Engineer: Which surface of the target does the binder cover? The target is a PLAT domain-containing protein from Ignavibacteriota, and the binder is an 83-residue minibinder.

Target: MSSFGERVQLFWGSIDGSDGTGGSARETDGFLTVTLSGKDESWTYATAKITSSERGGSEVLGQLTWAYSAQQNFMKHISLTVPVKRGESFHVDWSDKREAKWITARLLWTPLLP

Starting binder: NSSLGLDLKANPKVNIRKEIEEGHSVLVVSVITASGRQFQFAAVYSTKEDLEKIKEMILDQLEEMGVNVTLVKKELEEFIARQ

Computed backbone of the complex, before any changes:
Amino acid sequence: MSSFGERVQLFWGSIDGSDGTGGSARETDGFLTVTLSGKDESWTYATAKITSSERGGSEVLGQLTWAYSAQQNFMKHISLTVPVKRGESFHVDWSDKREAKWITARLLWTPLLP
Amino acid sequence: NSSLGLDLKANPKVNIRKEIEEGHSVLVVSVITASGRQFQFAAVYSTKEDLEKIKEMILDQLEEMGVNVTLVKKELEEFIARQ
Repeated sequence: MSSFGERVQLFWGSIDGSDGTGGSARETDGFLTVTLSGKDESWTYATAKITSSERGGSEVLGQLTWAYSAQQNFMKHISLTVPVKRGESFHVDWSDKREAKWITARLLWTPLLP
Repeated sequence: NSSLGLDLKANPKVNIRKEIEEGHSVLVVSVITASGRQFQFAAVYSTKEDLEKIKEMILDQLEEMGVNVTLVKKELEEFIARQ
């Protein structure tokens, strides 16, 4: 019988100035939620790619892309939740961040307790 | 890589919708591949020309990740035609 454990924030910050963040091997099954939030002043985009290390670190679990076509003055949030197995570590890479200076990312871990 | 091979051969599940947020049009595309990989795109647009550029970006990113884009391309083209 399973239940959700306490949600843990693994990362909260600007994607400008870093290439990503990761998590060590999970003690339980669970869910990783990635949120990209931002405003943009020109045609730009940012991508968060979630990979697992269990298969040699090359297995993409999911990818989330945020894009603007023109300058807009409003805040948009988009998120993706992927399951992660016990024993897996993972990494989330921010890529293709041209002119996406004001994009922040938030990573939340929700364990699934046995 | 068996996940890559499966996703190249089988059509993904695709959802394409328009959301209106604070008066702005947002294209939202969700793709779940046969192997279970999940891809989501959100893009603010104003014109059909914007949508064509966004379509190219989405298709390029999916192809780079080894996803069969035949269905996604068709559905994006149909979405744009209705705009």

Analyst: It covers a sheet edge and the neighboring loops. The binder's third strand pairs with the target's backbone from L61 to S69, and its second helix lies over target W43, Y45 and T47. All structures and binding outcomes here are computed estimates, with nothing measured.

Engineer: What does A42S do? Binder A42, on the pairing strand, makes backbone hydrogen bonds with target T65 and A67 and touches I78.

Analyst: The mutant scores level with the parent sequence, which stays. Serine keeps those contacts and adds a hydrogen bond to target K76, apparently worth little alone.

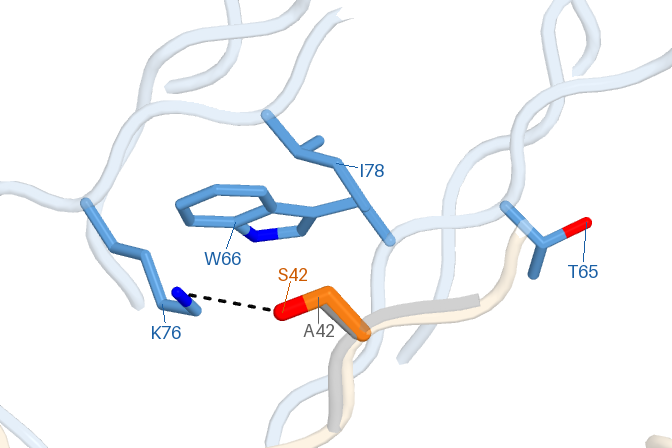
Binder edit A42S near target T65, W66, K76 and I78, with the old side chain gray, the new one orange and target residues blue. Throughout, dashed lines are the polar contacts of just the one model drawn; the text counts only contacts that most of the models share.

Engineer: And E21R? Binder E21, on the first strand, rests against target F74 and forms a salt bridge with K76.

Analyst: It is predicted to bind more weakly and is dropped. Arginine reaches the backbone of target H77 but gives up both original partners, probably because its positive charge is unwelcome beside a lysine.

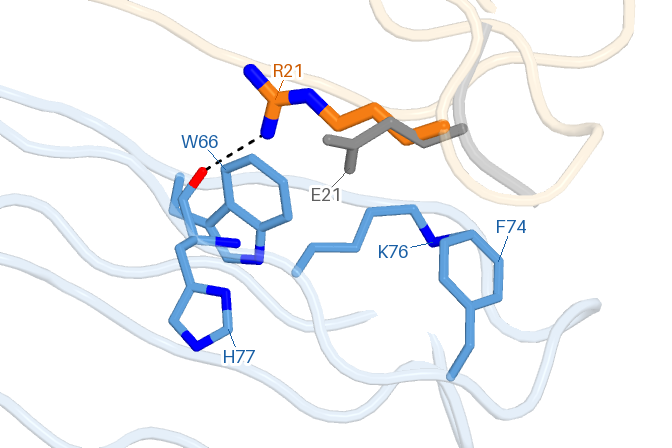
E21R with target W66, F74, K76 and H77.

Engineer: What about E21K, replacing the same salt-bridging glutamate?

Analyst: This scores below the parent sequence too. Lysine only grazes target F74 and K76. Both positive replacements lose the salt bridge, suggesting that the negative charge matters, so E21 stays.

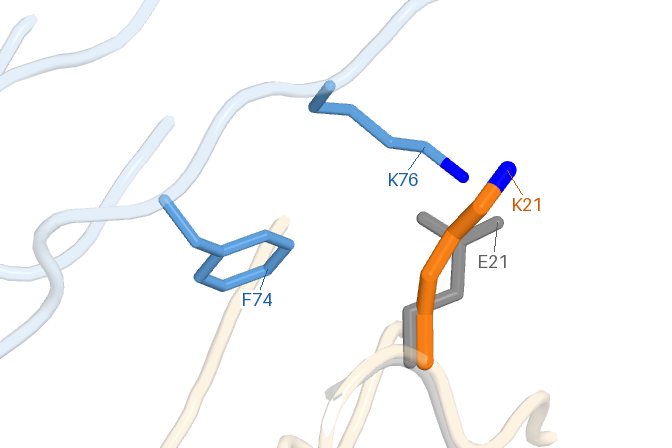
E21K beside target F74 and K76.

Engineer: How does E22Q fare? That binder loop residue leans on target F74.

Analyst: Predicted binding is essentially unchanged, and the edit is not kept. Glutamine still meets F74, so this contact seems not to need a charge.

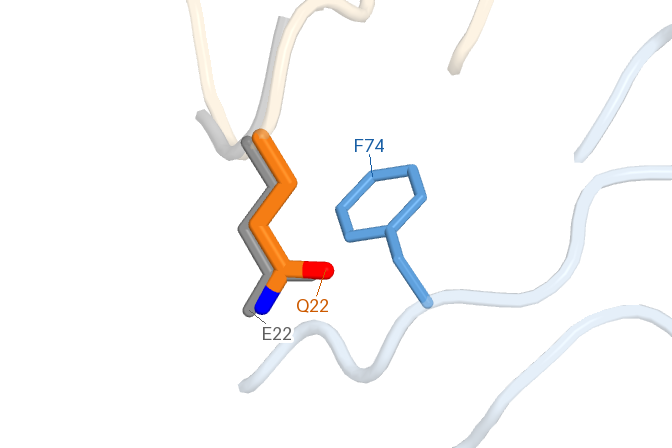
E22Q next to target F74.

Engineer: Binder A43, on the pairing strand, touches target A67. What happens with A43W?

Analyst: The mutant is less likely to bind, by the model, so alanine stays. Tryptophan reaches target T65 as well as A67, but binder M57 and Q61 stop nestling against T65, and binder I54 leaves target W43. The bulky ring may crowd the second helix.

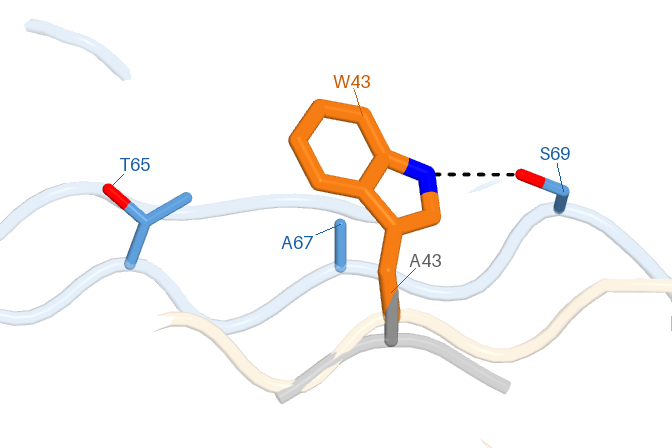
A43W with target T65, A67 and S69.

Engineer: And F41Y? Binder F41, on the same strand, lies against target T65.

Analyst: Weaker binding is predicted, and phenylalanine stays. Tyrosine still touches T65, while binder M57 loses target Y45. The added hydroxyl may fit poorly where the strand and helix meet the target.

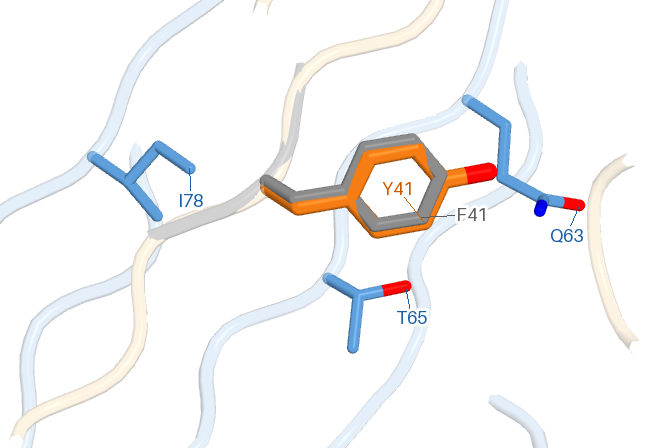
F41Y near target Q63, T65 and I78.

Engineer: What does A43L do to the alanine facing target A67?

Analyst: It scores far below the parent sequence and is discarded. The model finds no reliable placement for the binder. Crowding is again plausible, though size alone cannot explain why leucine fares worse than tryptophan.

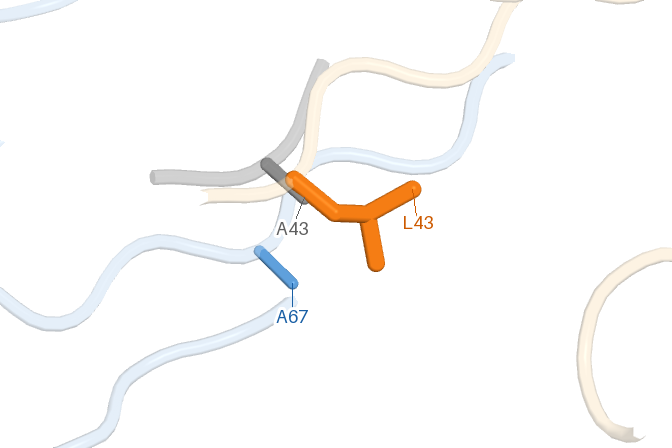
A43L beside target A67.

Engineer: What about A43P/I54L? Binder A43 meets target A67, and binder I54, in the second helix, touches target W43.

Analyst: The pair is far less likely to bind, by the model, and neither edit is kept. No dependable complex emerges. Proline lacks a backbone amide hydrogen and tends to distort strands, but the two edits' effects cannot be separated.

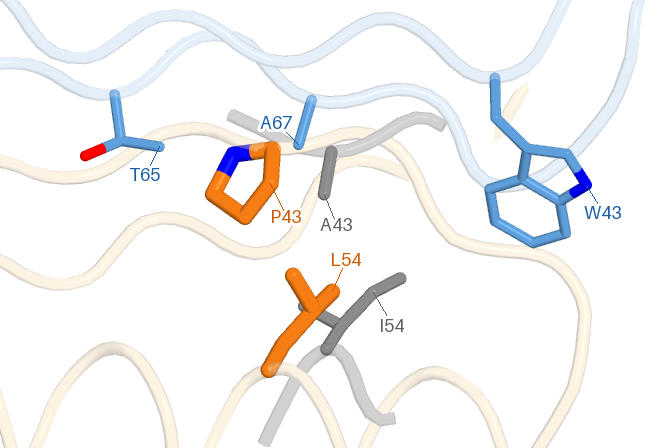
A43P/I54L with target W43, T65 and A67.

Engineer: How about A42Q, at the alanine that pairs with target T65 and A67 and touches I78?

Analyst: It is predicted to bind more tightly and becomes the parent sequence. Glutamine keeps those contacts, hydrogen-bonds to target K76 and also lies against it. Binder Q40 gains a bond to the backbone of target S79, though binder Q61 loses one to target T47. Serine bonds to K76 too, so glutamine's longer reach and added packing probably make the difference.

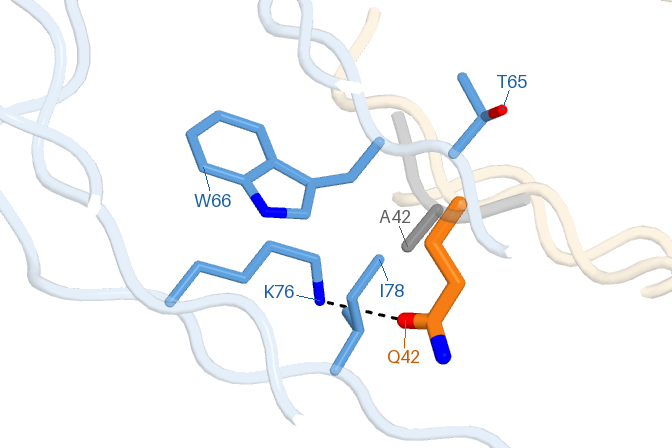
A42Q among target T65, W66, K76 and I78.

Engineer: And Q38L? Binder Q38 pairs with target L61 and Q63, and its side chain hydrogen-bonds to the backbone of T81.

Analyst: The mutant scores below the parent sequence, so glutamine stays. Leucine touches target L80, but the L61 pairing and the T81 bond disappear, as does binder Q40's bond to target S79. A polar side chain likely helps anchor this end of the strand.

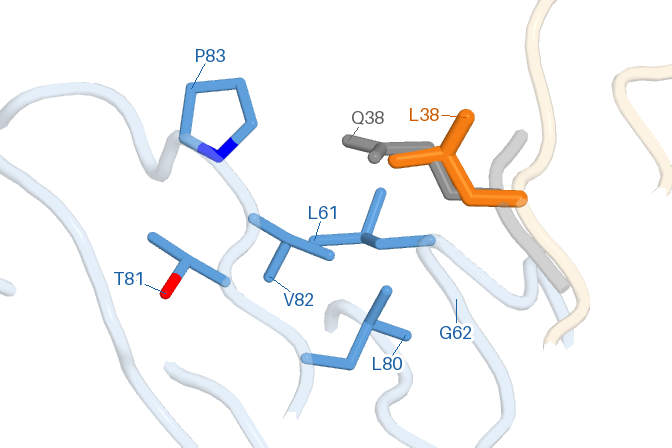
Q38L with target L61, G62, L80, T81, V82 and P83.

Engineer: Binder L8, in the first helix, has no lasting contact with the target. What does L8Q do?

Analyst: The mutant is about as likely to bind, by the model, and is set aside. Glutamine makes no lasting contact either, which probably explains the indifference.

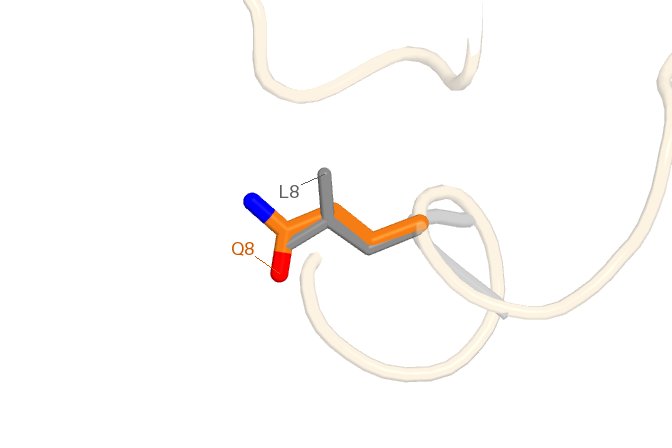
L8Q, with no target residue near enough to draw.

Engineer: What about F41R, replacing the ring that sits against target T65?

Analyst: Much weaker binding is predicted, and the edit is dropped. The model cannot settle on a bound arrangement. Together with tyrosine's result, this suggests that the site prefers a nonpolar side chain and copes especially badly with arginine's charge.

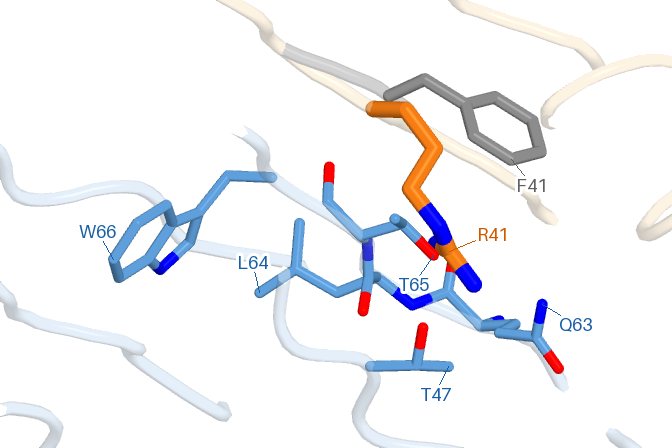
F41R laid onto the parent sequence's pose, with target T47, Q63, L64, T65 and W66.

Engineer: And S3L/Q38L? Binder S3, in the first helix, hydrogen-bonds to target E59, while binder Q38 bonds to target L61, Q63 and T81.

Analyst: This scores below the parent sequence, and neither edit carries forward. Binder L3 only brushes target R55 and E59, and binder L38 again loses the L61 and T81 bonds. Q38L is unfavorable alone, so the effect of S3L is unclear.

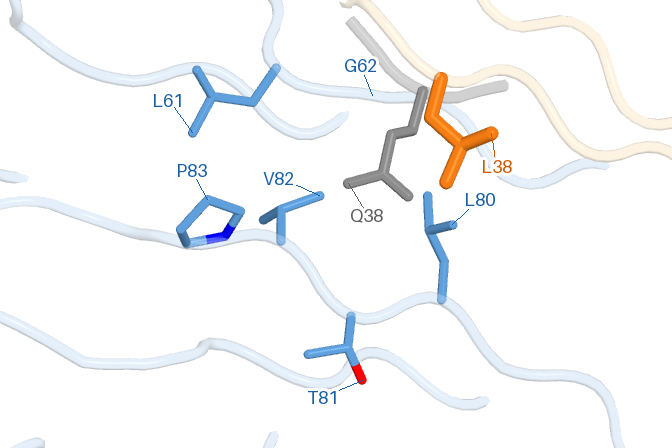
Q38L in the double mutant, near target L61, G62, L80, T81, V82 and P83.

Engineer: How does G5E fare? Binder G5 is in the first helix, with no regular target partner.

Analyst: It scores about even with the parent sequence, which stays. The glutamate finds no partner either, so its charge seems to add nothing.

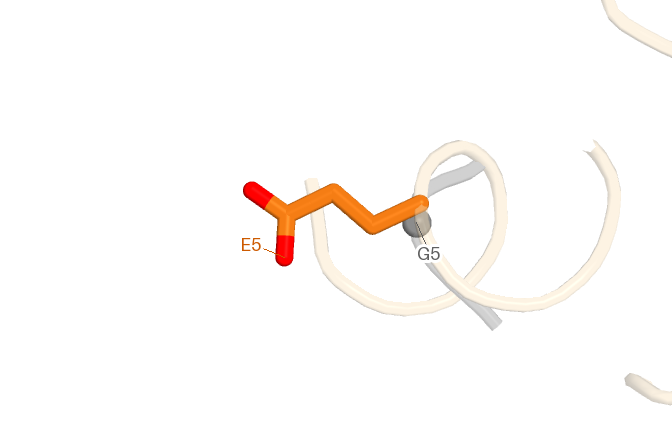
G5E, with no target residue within drawing range.

Engineer: What about G36V/S46G? Binder G36, on the pairing strand, skims target L61, and binder S46, in the loop after it, skims target S69.

Analyst: The mutant is more likely to bind, by the model, and both edits enter the parent sequence. Their own contacts remain faint, with target L61 for the valine and S69 and Q71 for the glycine. Elsewhere, binder V26 gains target K76, and binder M57 gains target W43 and A67. Valine suits strands and glycine eases turns, so the binder may settle better, but neither edit can be credited alone.

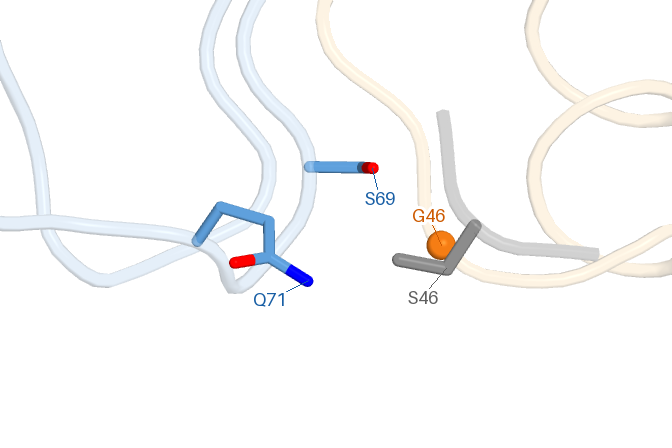
S46G beside target S69 and Q71.

Engineer: And M65Q? Binder M65, in the second helix, touches target K49 and V60.

Analyst: Tighter binding is predicted, making this the parent sequence. Glutamine keeps V60 and releases K49. Binder R37 now lies against target E59 and L61, and binder V44 against target Q72, while binder M57 loses target A67. A polar residue may suit these charged surroundings, though its own contacts do not explain the gain.

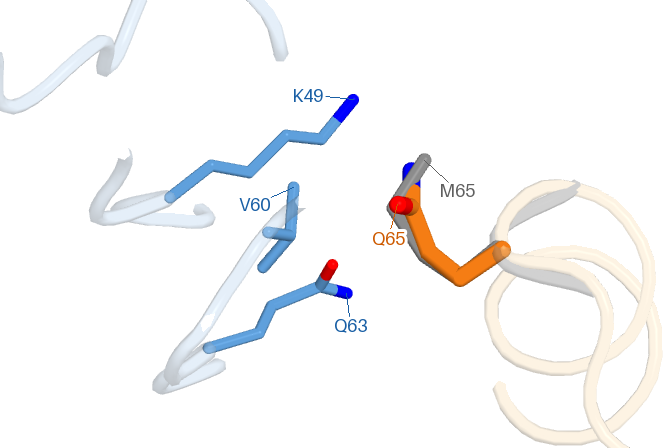
M65Q with target K49, V60 and Q63.

Engineer: What does L4I/F39L do? Binder L4, in the first helix, grazes target E59, and binder F39, on the pairing strand, rests on target Q63.

Analyst: It scores far below the parent sequence, so both edits are dropped. Isoleucine has no lasting target contact. Leucine still meets Q63, but binder R37 no longer lies against target E59 and L61, and binder Q40 loses its bond to target S79. The aromatic ring may brace the strand, although L4I could also contribute.

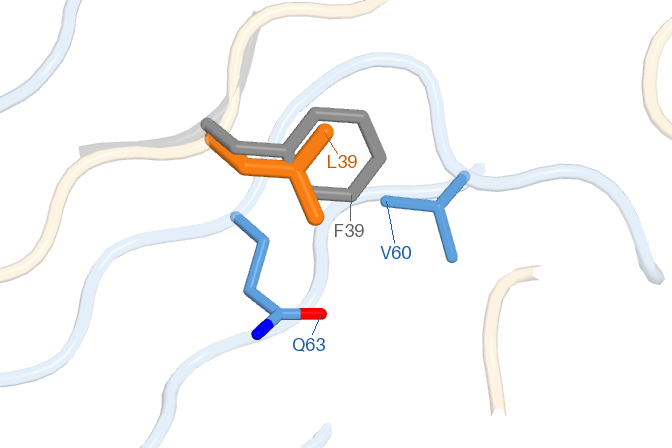
F39L near target V60 and Q63.

Engineer: Which design comes out best?

Analyst: The one carrying G36V/A42Q/S46G/M65Q. It is predicted to bind far more tightly than the starting binder, with a confidently modelled interface.

Final binder: NSSLGLDLKANPKVNIRKEIEEGHSVLVVSVITASVRQFQFQAVYGTKEDLEKIKEMILDQLEEQGVNVTLVKKELEEFIARQ

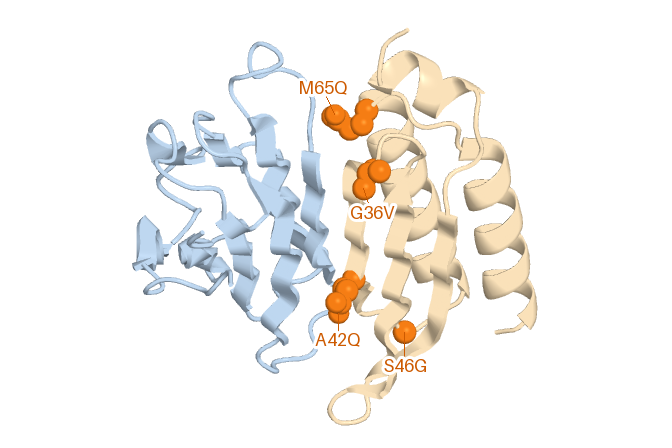
The whole final complex, with the target pale blue, the binder pale orange and side chains that differ from the start as orange spheres.

Engineer: So what does this target want from a binder?

Analyst: The predictions favor a strand that pairs with the target's sheet edge through binder positions 38, 40, 42 and 44. Glutamine suits 38 and 42, reaching the backbone of target T81 and the side chain of K76, respectively. K76 also favors a negative partner at binder 21. On the strand's other face, the preferences are a small alanine at 43 and phenylalanine at 41, and possibly at 39.

In the binder's second helix, I54 and M57 cover target W43, Q61 hydrogen-bonds to target T47, Q63 and T65, and glutamine is favored over methionine at 65. Binder V36 and G46 are supported only as a pair.

The predictions argue against positive charge at binder 21, leucine at 38, tyrosine or arginine at 41, and larger side chains at 43.